# Fitting a minibinder to a DUF503 protein

Target, a DUF503 domain-containing protein from Dictyoglomus: MLIGVCRVIISIPDSFSLKEKRKVKRSIVDRVRAKFNVSIAEVDSQEIWNELVLGISMVSTESKHIYEVMSEIIKLIEEQKEAELIDYEIDIL

Starting minibinder, 65 residues: MNDYEELEMVIQEHKRKVRASPRIPETIKKVLIDIAEQTLANAEPEMLKDHARAFRQWIAAKEEL

Here is the predicted structure of the unmutated complex.
Amino acid sequence: MLIGVCRVIISIPDSFSLKEKRKVKRSIVDRVRAKFNVSIAEVDSQEIWNELVLGISMVSTESKHIYEVMSEIIKLIEEQKEAELIDYEIDIL
Amino acid sequence: MNDYEELEMVIQEHKRKVRASPRIPETIKKVLIDIAEQTLANAEPEMLKDHARAFRQWIAAKEEL
């Protein structure tokens, strides 16, 4: 069994409040949970109203599956109109 | 034990194993611990069993490492 971890840094350039950020976060998190069997949460920048840092973890027997799932999640985030993907990092443990 | 108490127990064991691991980089430990804490804090009742199962799978995977 392998453990996949992904850290994603997202800009929300049109957000000017934590309330606006939370709406975008909830949209992304809910869509990811609906499609993928992963654990996901905000893991940094909680007080920054235009930056969202998400942590994602999963288990699998194959690293290929981890990369496939994480890539699909990144594509889902890239499709979010309010969000701009800044960077991401995938680690296999 | 109810479903919330089960999730809390599993998350505490998960966090303990993450913290104790010599093979996990510190920046990754922080990410894994934050995910676990936020999951417990925000879990909807209908998701409690699914969350507990996910963290049990994580614990089992770590024992193989």

The site lies mostly on the target's β-strands. Target Ile3, Val5, Ala41, Val59 and Leu93 offer nonpolar surface alongside Ser39 and Gly55, while Arg7, Glu42, Glu89 and Asp91 add charge. Target loops contribute Met1, Asn37, Val38 and Val43. The binder lays helices 2 and 3 across this surface.

All structures and outcomes here are computed rather than measured, so read every effect on binding as a prediction. Each variant is built from and compared with the template, the best design so far. Mutations always belong to the binder.

## K30Q and I35Y

Problem: How does the starting design respond to K30Q and I35Y, both in helix 2?

Solution: The variant scores far below it. Originally, binder Lys30 hydrogen-bonds to the backbone of target Val43, and binder Ile35 rests against target Ser39, Ala41, Gly55 and Ile56. Tyrosine may be too bulky there, but the variant cannot be placed reliably, so the cause is uncertain.

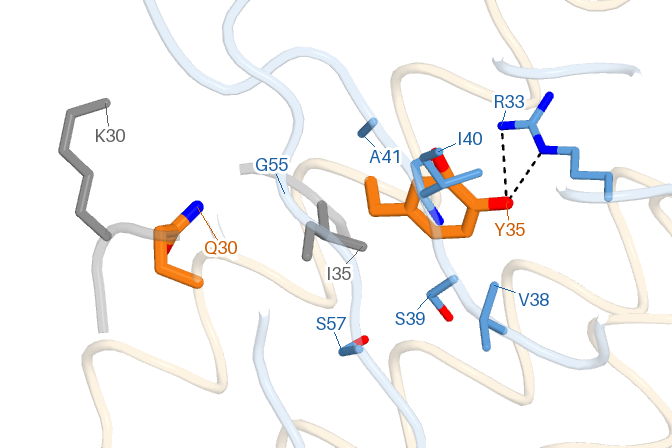
I35Y and K30Q, with old side chains gray, new ones orange, and target residues including Ser39, Ala41 and Gly55 blue. Dashes in these pictures mark polar contacts in a single prediction; the text counts only contacts that most of the models share.

## Q38K and L65N

Problem: What follows from Q38K in helix 2 and L65N at the C-terminus?

Solution: This pair scores far below the template, with no dependable binding arrangement. Before mutation, binder Gln38 meets target Ala41, and binder Leu65 meets target Leu93. Polar asparagine plausibly makes a poor partner for leucine, though neither mutation is tested alone.

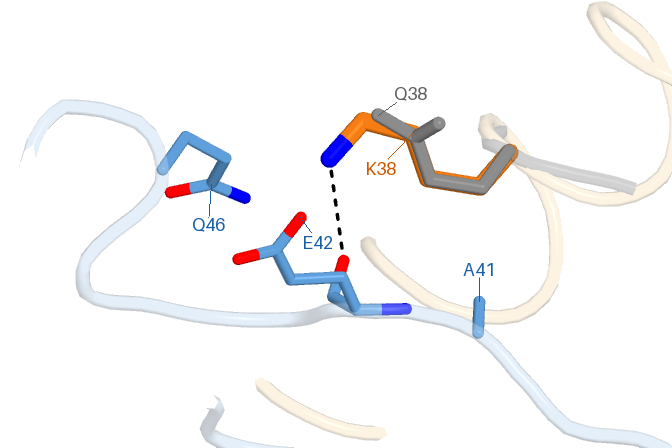
Q38K with target Ala41, Glu42 and Gln46.

## D34L and E64W

Problem: What if two acids become hydrophobic, through D34L in helix 2 and E64W in helix 3?

Solution: The result scores below the template. Binder Asp34 normally lies against target Val43, while binder Glu64 touches target Met1 and hydrogen-bonds to its backbone. Tryptophan cannot accept a hydrogen bond as glutamate does, which may matter, but the new contacts are unresolved.

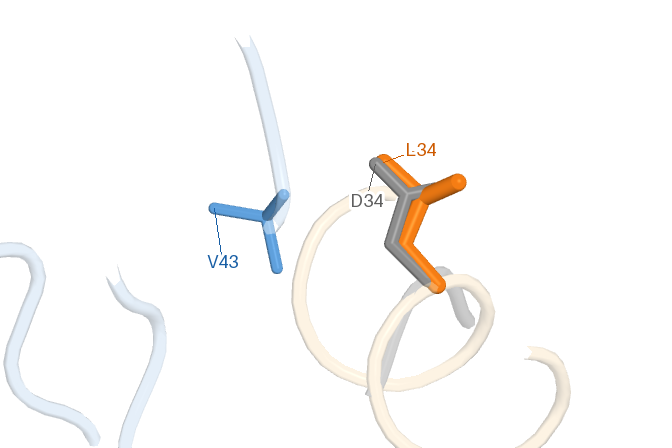
D34L with target Val43.

## T27K and V31L

Problem: How do T27K and V31L, a turn apart in helix 2, fare?

Solution: They score above the template, and both are carried forward. Where binder Thr27 has no consistent partner, Lys27 forms a salt bridge with target Glu89. Binder Leu31 keeps valine's contact with target Val5 and also reaches target Val43. Elsewhere, binder Leu65 gains target Ile3, while binder Lys30, Gln38 and Ala61 lose contacts. The charge pair, the longer nonpolar side chain or both may outweigh those losses.

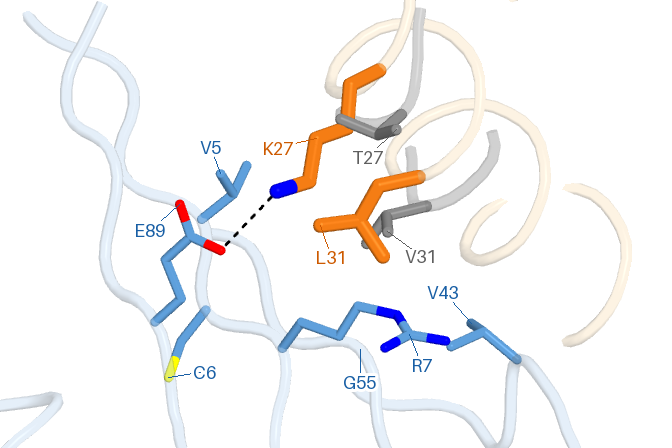
V31L and T27K with target Val5, Arg7, Val43 and Glu89.

## D50E and W58L

Problem: In helix 3, D50E lengthens an acid and W58L removes an aromatic side chain. What happens?

Solution: The variant scores far above the template and replaces it. Binder position 50 makes no lasting contact either way, and binder Leu58 touches target Ile3 and Val59, just as tryptophan does. Binder Ala61 shifts from target Val59 to Ile3, where binder Lys62 also arrives and Leu65 departs. Perhaps the smaller leucine lets the helix settle better, although D50E may contribute.

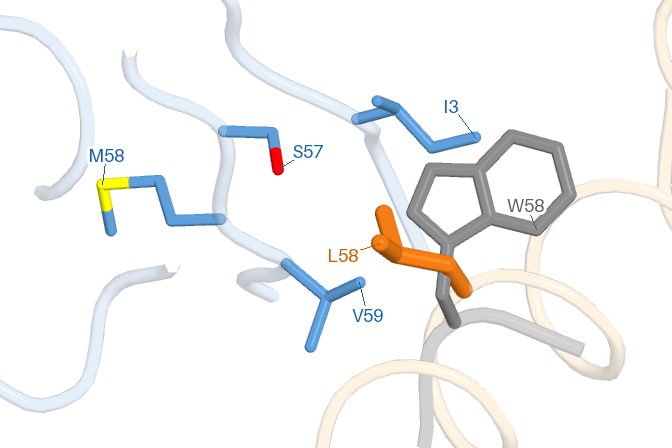
W58L with target Ile3, Ser57, Met58 and Val59.

## L31P, Q38S and A61M

Problem: What comes of combining L31P and Q38S in helix 2 with A61M in helix 3?

Solution: Together they score far below the template and leave the binder's placement uncertain. In the template, binder Leu31 contacts target Val5, Arg7 and Val43, binder Gln38 only grazes the target, and binder Ala61 meets target Ile3. Proline is the likeliest culprit, since it lacks the backbone NH that a helix uses for hydrogen bonding.

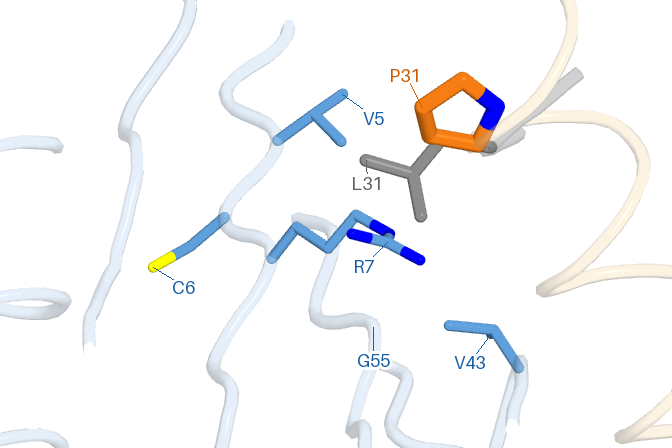
L31P with target Val5, Arg7 and Val43.

## L32Q and I35S

Problem: L32Q and I35S make helix 2 more polar. Where does this variant land?

Solution: It scores far below the template. Binder Leu32 ordinarily covers target Val5, and binder Ile35 covers target Ser39, Gly55 and Ile56. No trustworthy complex emerges, plausibly because polar side chains gain less from burial against these strands.

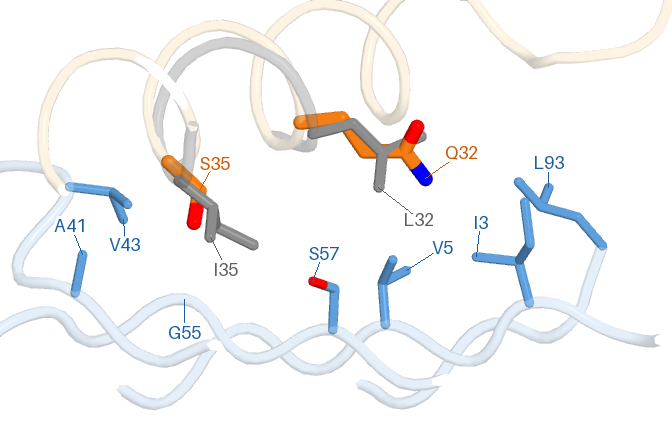
I35S and L32Q laid onto the earlier design's pose, with target Val5, Ala41 and Gly55.

## Q38R, A54E and L58K

Problem: What is the effect of adding charges through Q38R in helix 2 and A54E and L58K in helix 3?

Solution: The trio scores far below the template, and its contacts cannot be assigned. Binder Gln38 and Ala54 only brush the target beforehand, whereas binder Leu58 sits against target Ile3 and Val59. Burying lysine's charge there is probably costly, though the other mutations may share the blame.

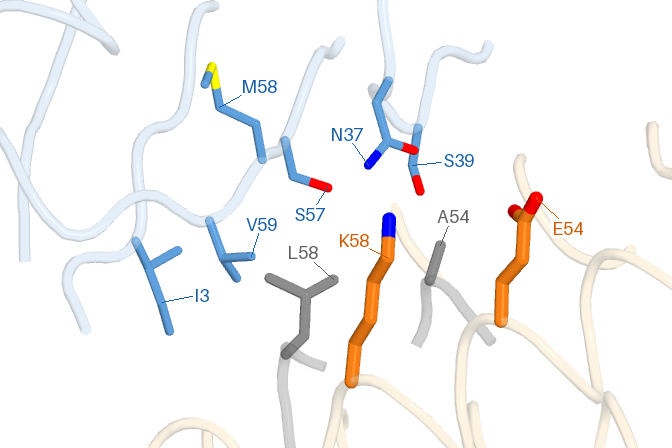
L58K and A54E laid onto the earlier design's pose, with target Ile3, Ser39 and Val59.

## I35Y and Q57M

Problem: How does I35Y behave alongside Q57M in helix 3?

Solution: This variant scores far below the template, without a credible docked structure. Methionine replaces binder Gln57, which leans on target Val59. Both variants containing Tyr35 fall sharply, suggesting that its ring fits poorly in isoleucine's space over target Gly55.

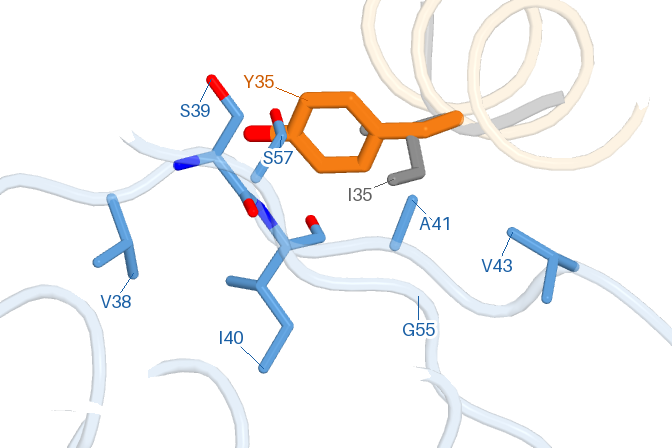
I35Y laid onto the earlier design's pose, with target Ser39, Ala41 and Gly55.

## A54K, Q57A and K62I

Problem: What do A54K, Q57A and K62I, all in helix 3, do together?

Solution: They score above the template, and all three are kept. Binder Ala54 just skims target Ser39, but Lys54 extends along target Asn37 and Val38 and hydrogen-bonds to the latter's backbone. Binder Ala57 retains little of glutamine's contact with target Val59, and binder Ile62 takes over lysine's contact with target Ile3. Binder Leu58 and Glu64 lose their packing against target Ile3 and Met1, respectively. Reaching the target loop is a plausible source of the gain, but it is not isolated.

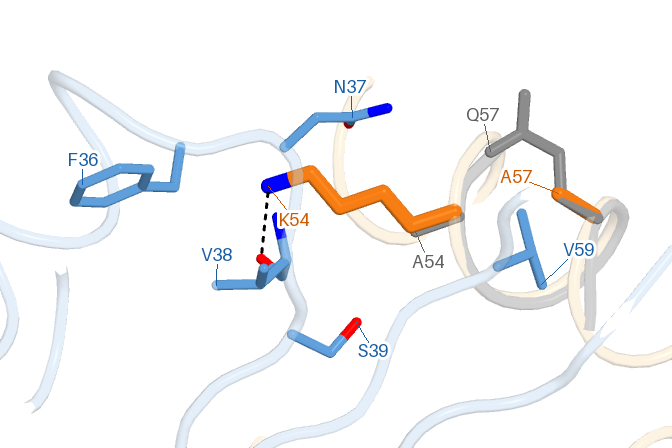
A54K and Q57A with target Asn37, Val38, Ser39 and Val59.

## I28N, K54Y and E64S

Problem: Where does I28N in helix 2, joined by K54Y and E64S in helix 3, leave the design?

Solution: It scores below the template. Binder Asn28 hydrogen-bonds to target Asp91 and still touches Leu93, but gives up isoleucine's contact with target Val5. Binder Tyr54 trades the bond to target Val38 for bonds to target Ser57 and Met58, and binder Ser64 lacks glutamate's bond to target Met1. Binder Ile24 and Leu65 also leave target Leu93. New polar contacts apparently do not repay these losses.

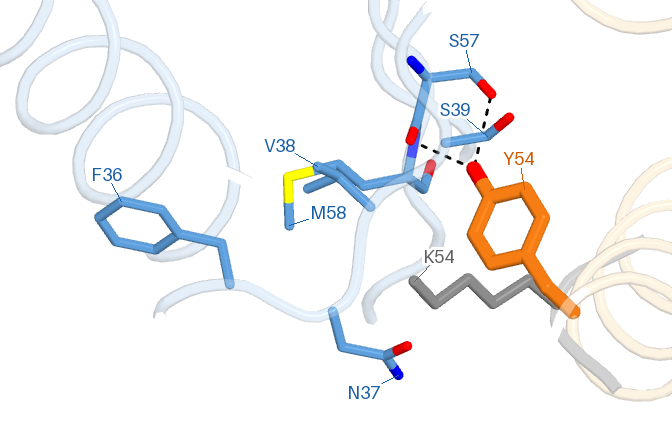
K54Y with target Val38, Ser39, Ser57 and Met58.

## K54I and F55Y

Problem: What about the helix 3 neighbours K54I and F55Y?

Solution: The variant scores about level with the template, which stays. Binder Ile54 keeps contact with target Asn37 and Val38 but loses the backbone hydrogen bond. Binder Tyr55 touches target Ser39 as phenylalanine does and adds a hydrogen bond to it, as does binder Thr39. These changes may offset each other, or each may matter little.

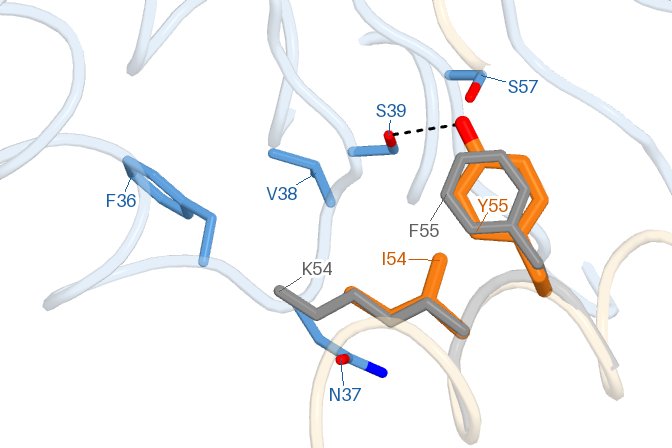
K54I and F55Y with target Asn37, Val38 and Ser39.

## D34L and I35S

Problem: D34L adds a hydrophobic side chain to helix 2 while I35S removes one. What is the net effect?

Solution: The pair scores below the template. Binder Leu34 meets target Val43, as aspartate already does. Binder Ser35 makes only glancing contacts where isoleucine covers target Ser39, Gly55 and Ile56. Binder Leu31 gains target Gly55, but binder Leu32 loses target Val5. Serine seems too small and polar to stand in for isoleucine, though D34L also appears only in lower-scoring variants.

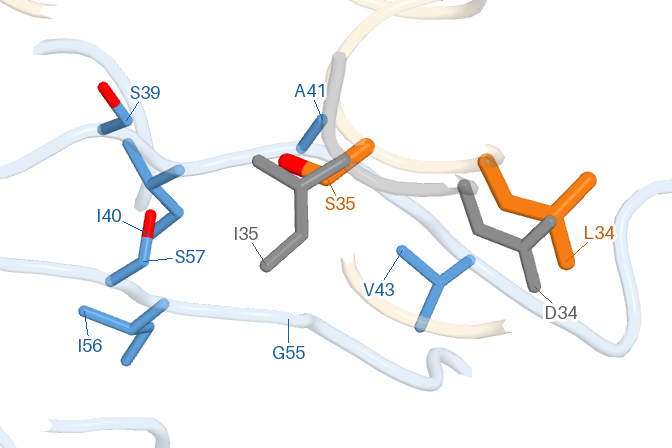
I35S and D34L with target Ser39, Val43, Gly55 and Ile56.

## L31N and H51R

Problem: How do L31N in helix 2 and H51R in helix 3 compare with the template?

Solution: They score far below it. Binder Asn31 keeps target Val5 but loses leucine's contacts with target Arg7 and Val43. Binder His51 lightly touches target Arg33, and arginine in its place brings two positive charges close. Reduced packing and repulsion could both contribute.

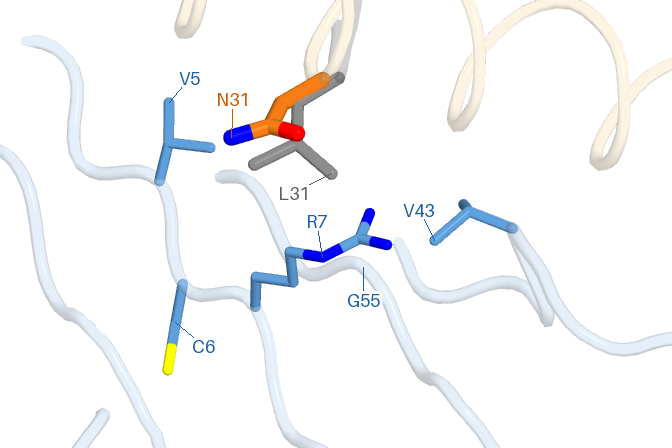
L31N with target Val5, Arg7 and Val43.

## S21N and R23K

Problem: What do the loop mutations S21N and R23K do?

Solution: The variant scores roughly even with the template and is not adopted. Neither binder position engages the target consistently before or after, which probably explains the tolerance.

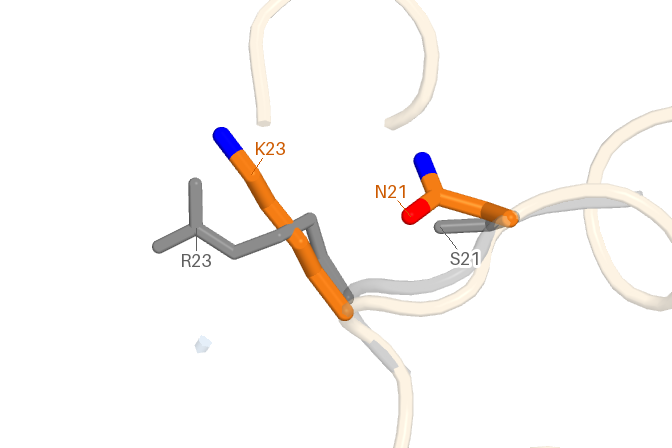
S21N and R23K, with no target residue close enough to be drawn.

## R23K, I24L and I62T

Problem: Suppose the loop takes R23K and I24L while helix 3 takes I62T. What results?

Solution: This scores about the same as the template, which is retained. Binder Leu24 preserves isoleucine's contact with target Leu93, which gains binder Pro25 and loses binder Leu65. Binder Thr62 hardly reaches target Ile3, suggesting that isoleucine's fuller contact there is dispensable.

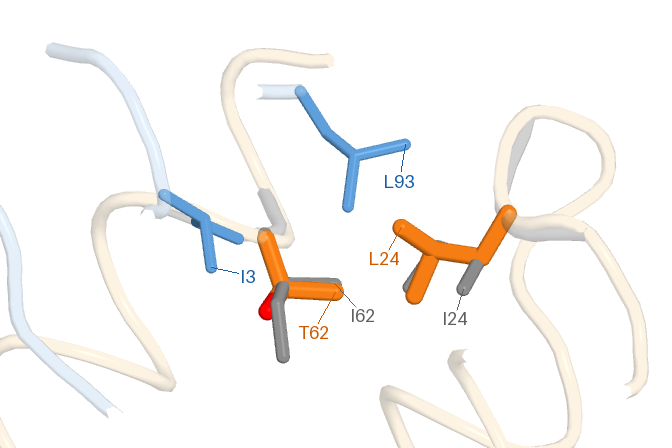
I24L and I62T with target Ile3 and Leu93.

## L31E and A61I

Problem: How does the design take L31E in helix 2 with A61I in helix 3?

Solution: The variant scores below the template. Binder Glu31 still touches target Val5 and Arg7 and forms a salt bridge with the arginine, but loses target Val43. Binder Ile61 adds target Val59 to alanine's partners, Met1 and Ile3. Meanwhile, binder Ile28 leaves target Val5, and binder Glu64 loses its bond to target Met1. Stripping water from a carboxylate may cost more than the salt bridge returns, or the bulkier Ile61 may disturb the fit.

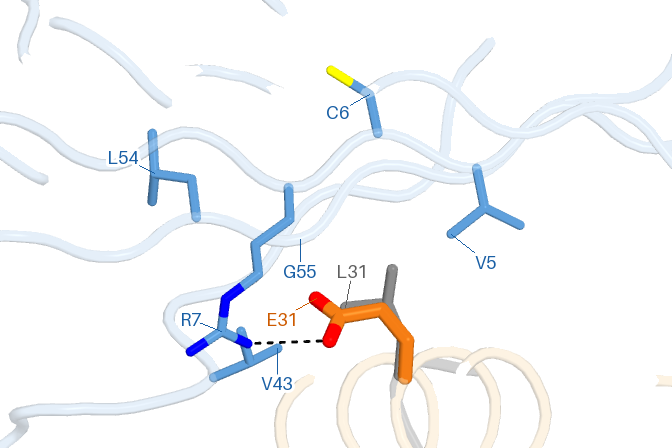
L31E with target Val5, Arg7 and Val43.

## Q38R and K54I

Problem: What happens when Q38R in helix 2 accompanies K54I in helix 3?

Solution: The two score on a par with the template, so neither is kept. Unlike the loosely touching glutamine, binder Arg38 forms a salt bridge and a backbone hydrogen bond with target Glu42 and rests on target Gln46. It also approaches the positive target Lys25, which may cancel the benefit. Binder Ile54 again touches target Asn37 and Val38 without a hydrogen bond.

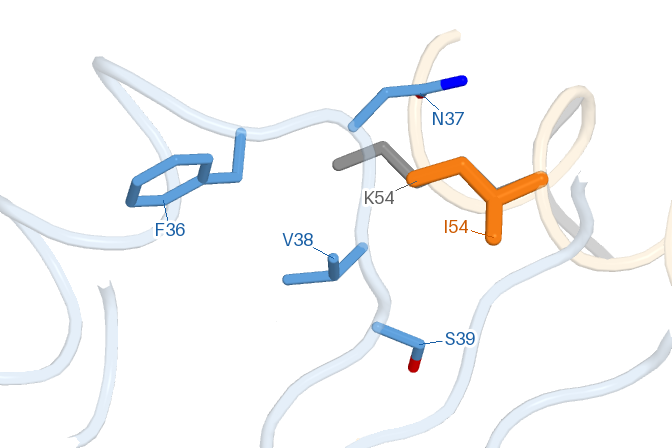
K54I with target Phe36, Asn37, Val38 and Ser39.

## S21N, P25S and K54R

Problem: How do the loop mutations S21N and P25S fare with K54R in helix 3?

Solution: They score about level with the template, which remains in place. Binder Asn21 has no regular partner, and binder Ser25 loses proline's faint contact with target Leu93. Binder Arg54 keeps the backbone bond to target Val38 and hydrogen-bonds to target Asn37, so it appears to do much the same job as lysine.

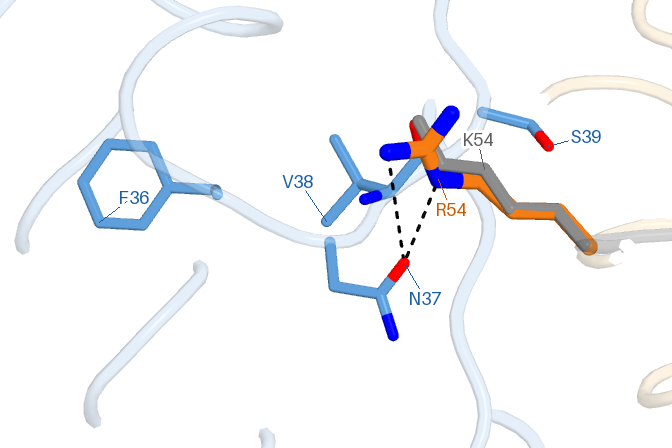
K54R with target Phe36, Asn37, Val38 and Ser39.

## T27K, V31L, D50E, A54K, Q57A, W58L and K62I together

The best design overall carries these seven mutations. It scores far above the starting design, and its interface is predicted with confidence.

Final sequence: MNDYEELEMVIQEHKRKVRASPRIPEKIKKLLIDIAEQTLANAEPEMLKEHARKFRALIAAIEEL

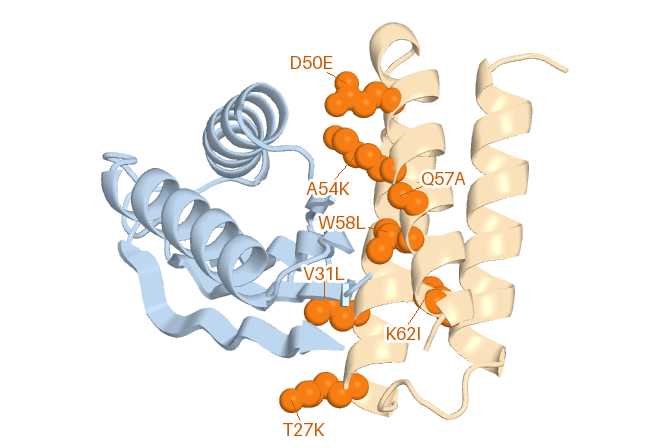
The whole final complex, with the target pale blue, the binder pale orange and side chains that differ from the start as orange spheres.

## What this target wants from a binder

The predictions favor an aliphatic face on binder helix 2. Binder Ile28, Leu31 and Leu32 gather around target Val5, and binder Ile35 covers target Gly55 and its neighbours. Beside this core, binder Lys27 pairs with target Glu89.

On helix 3, they favor leucine over tryptophan or lysine at binder position 58, against target Val59. Binder position 54 suits a side chain that reaches target Asn37 and Val38, with lysine, arginine and isoleucine appearing in similarly scoring designs. Binder Ala61 and Glu64 meet the target's N-terminal end, while binder positions 21, 23, 24, 25 and 62 tolerate the substitutions tried.

Because every variant combines mutations, these preferences are inferences. The predictions argue against proline or polar residues at binder position 31, tyrosine or serine at 35, lysine at 58, and a positive charge beside target Arg33. They also favor keeping the nonpolar core intact over exchanging part of it for a hydrogen bond or salt bridge.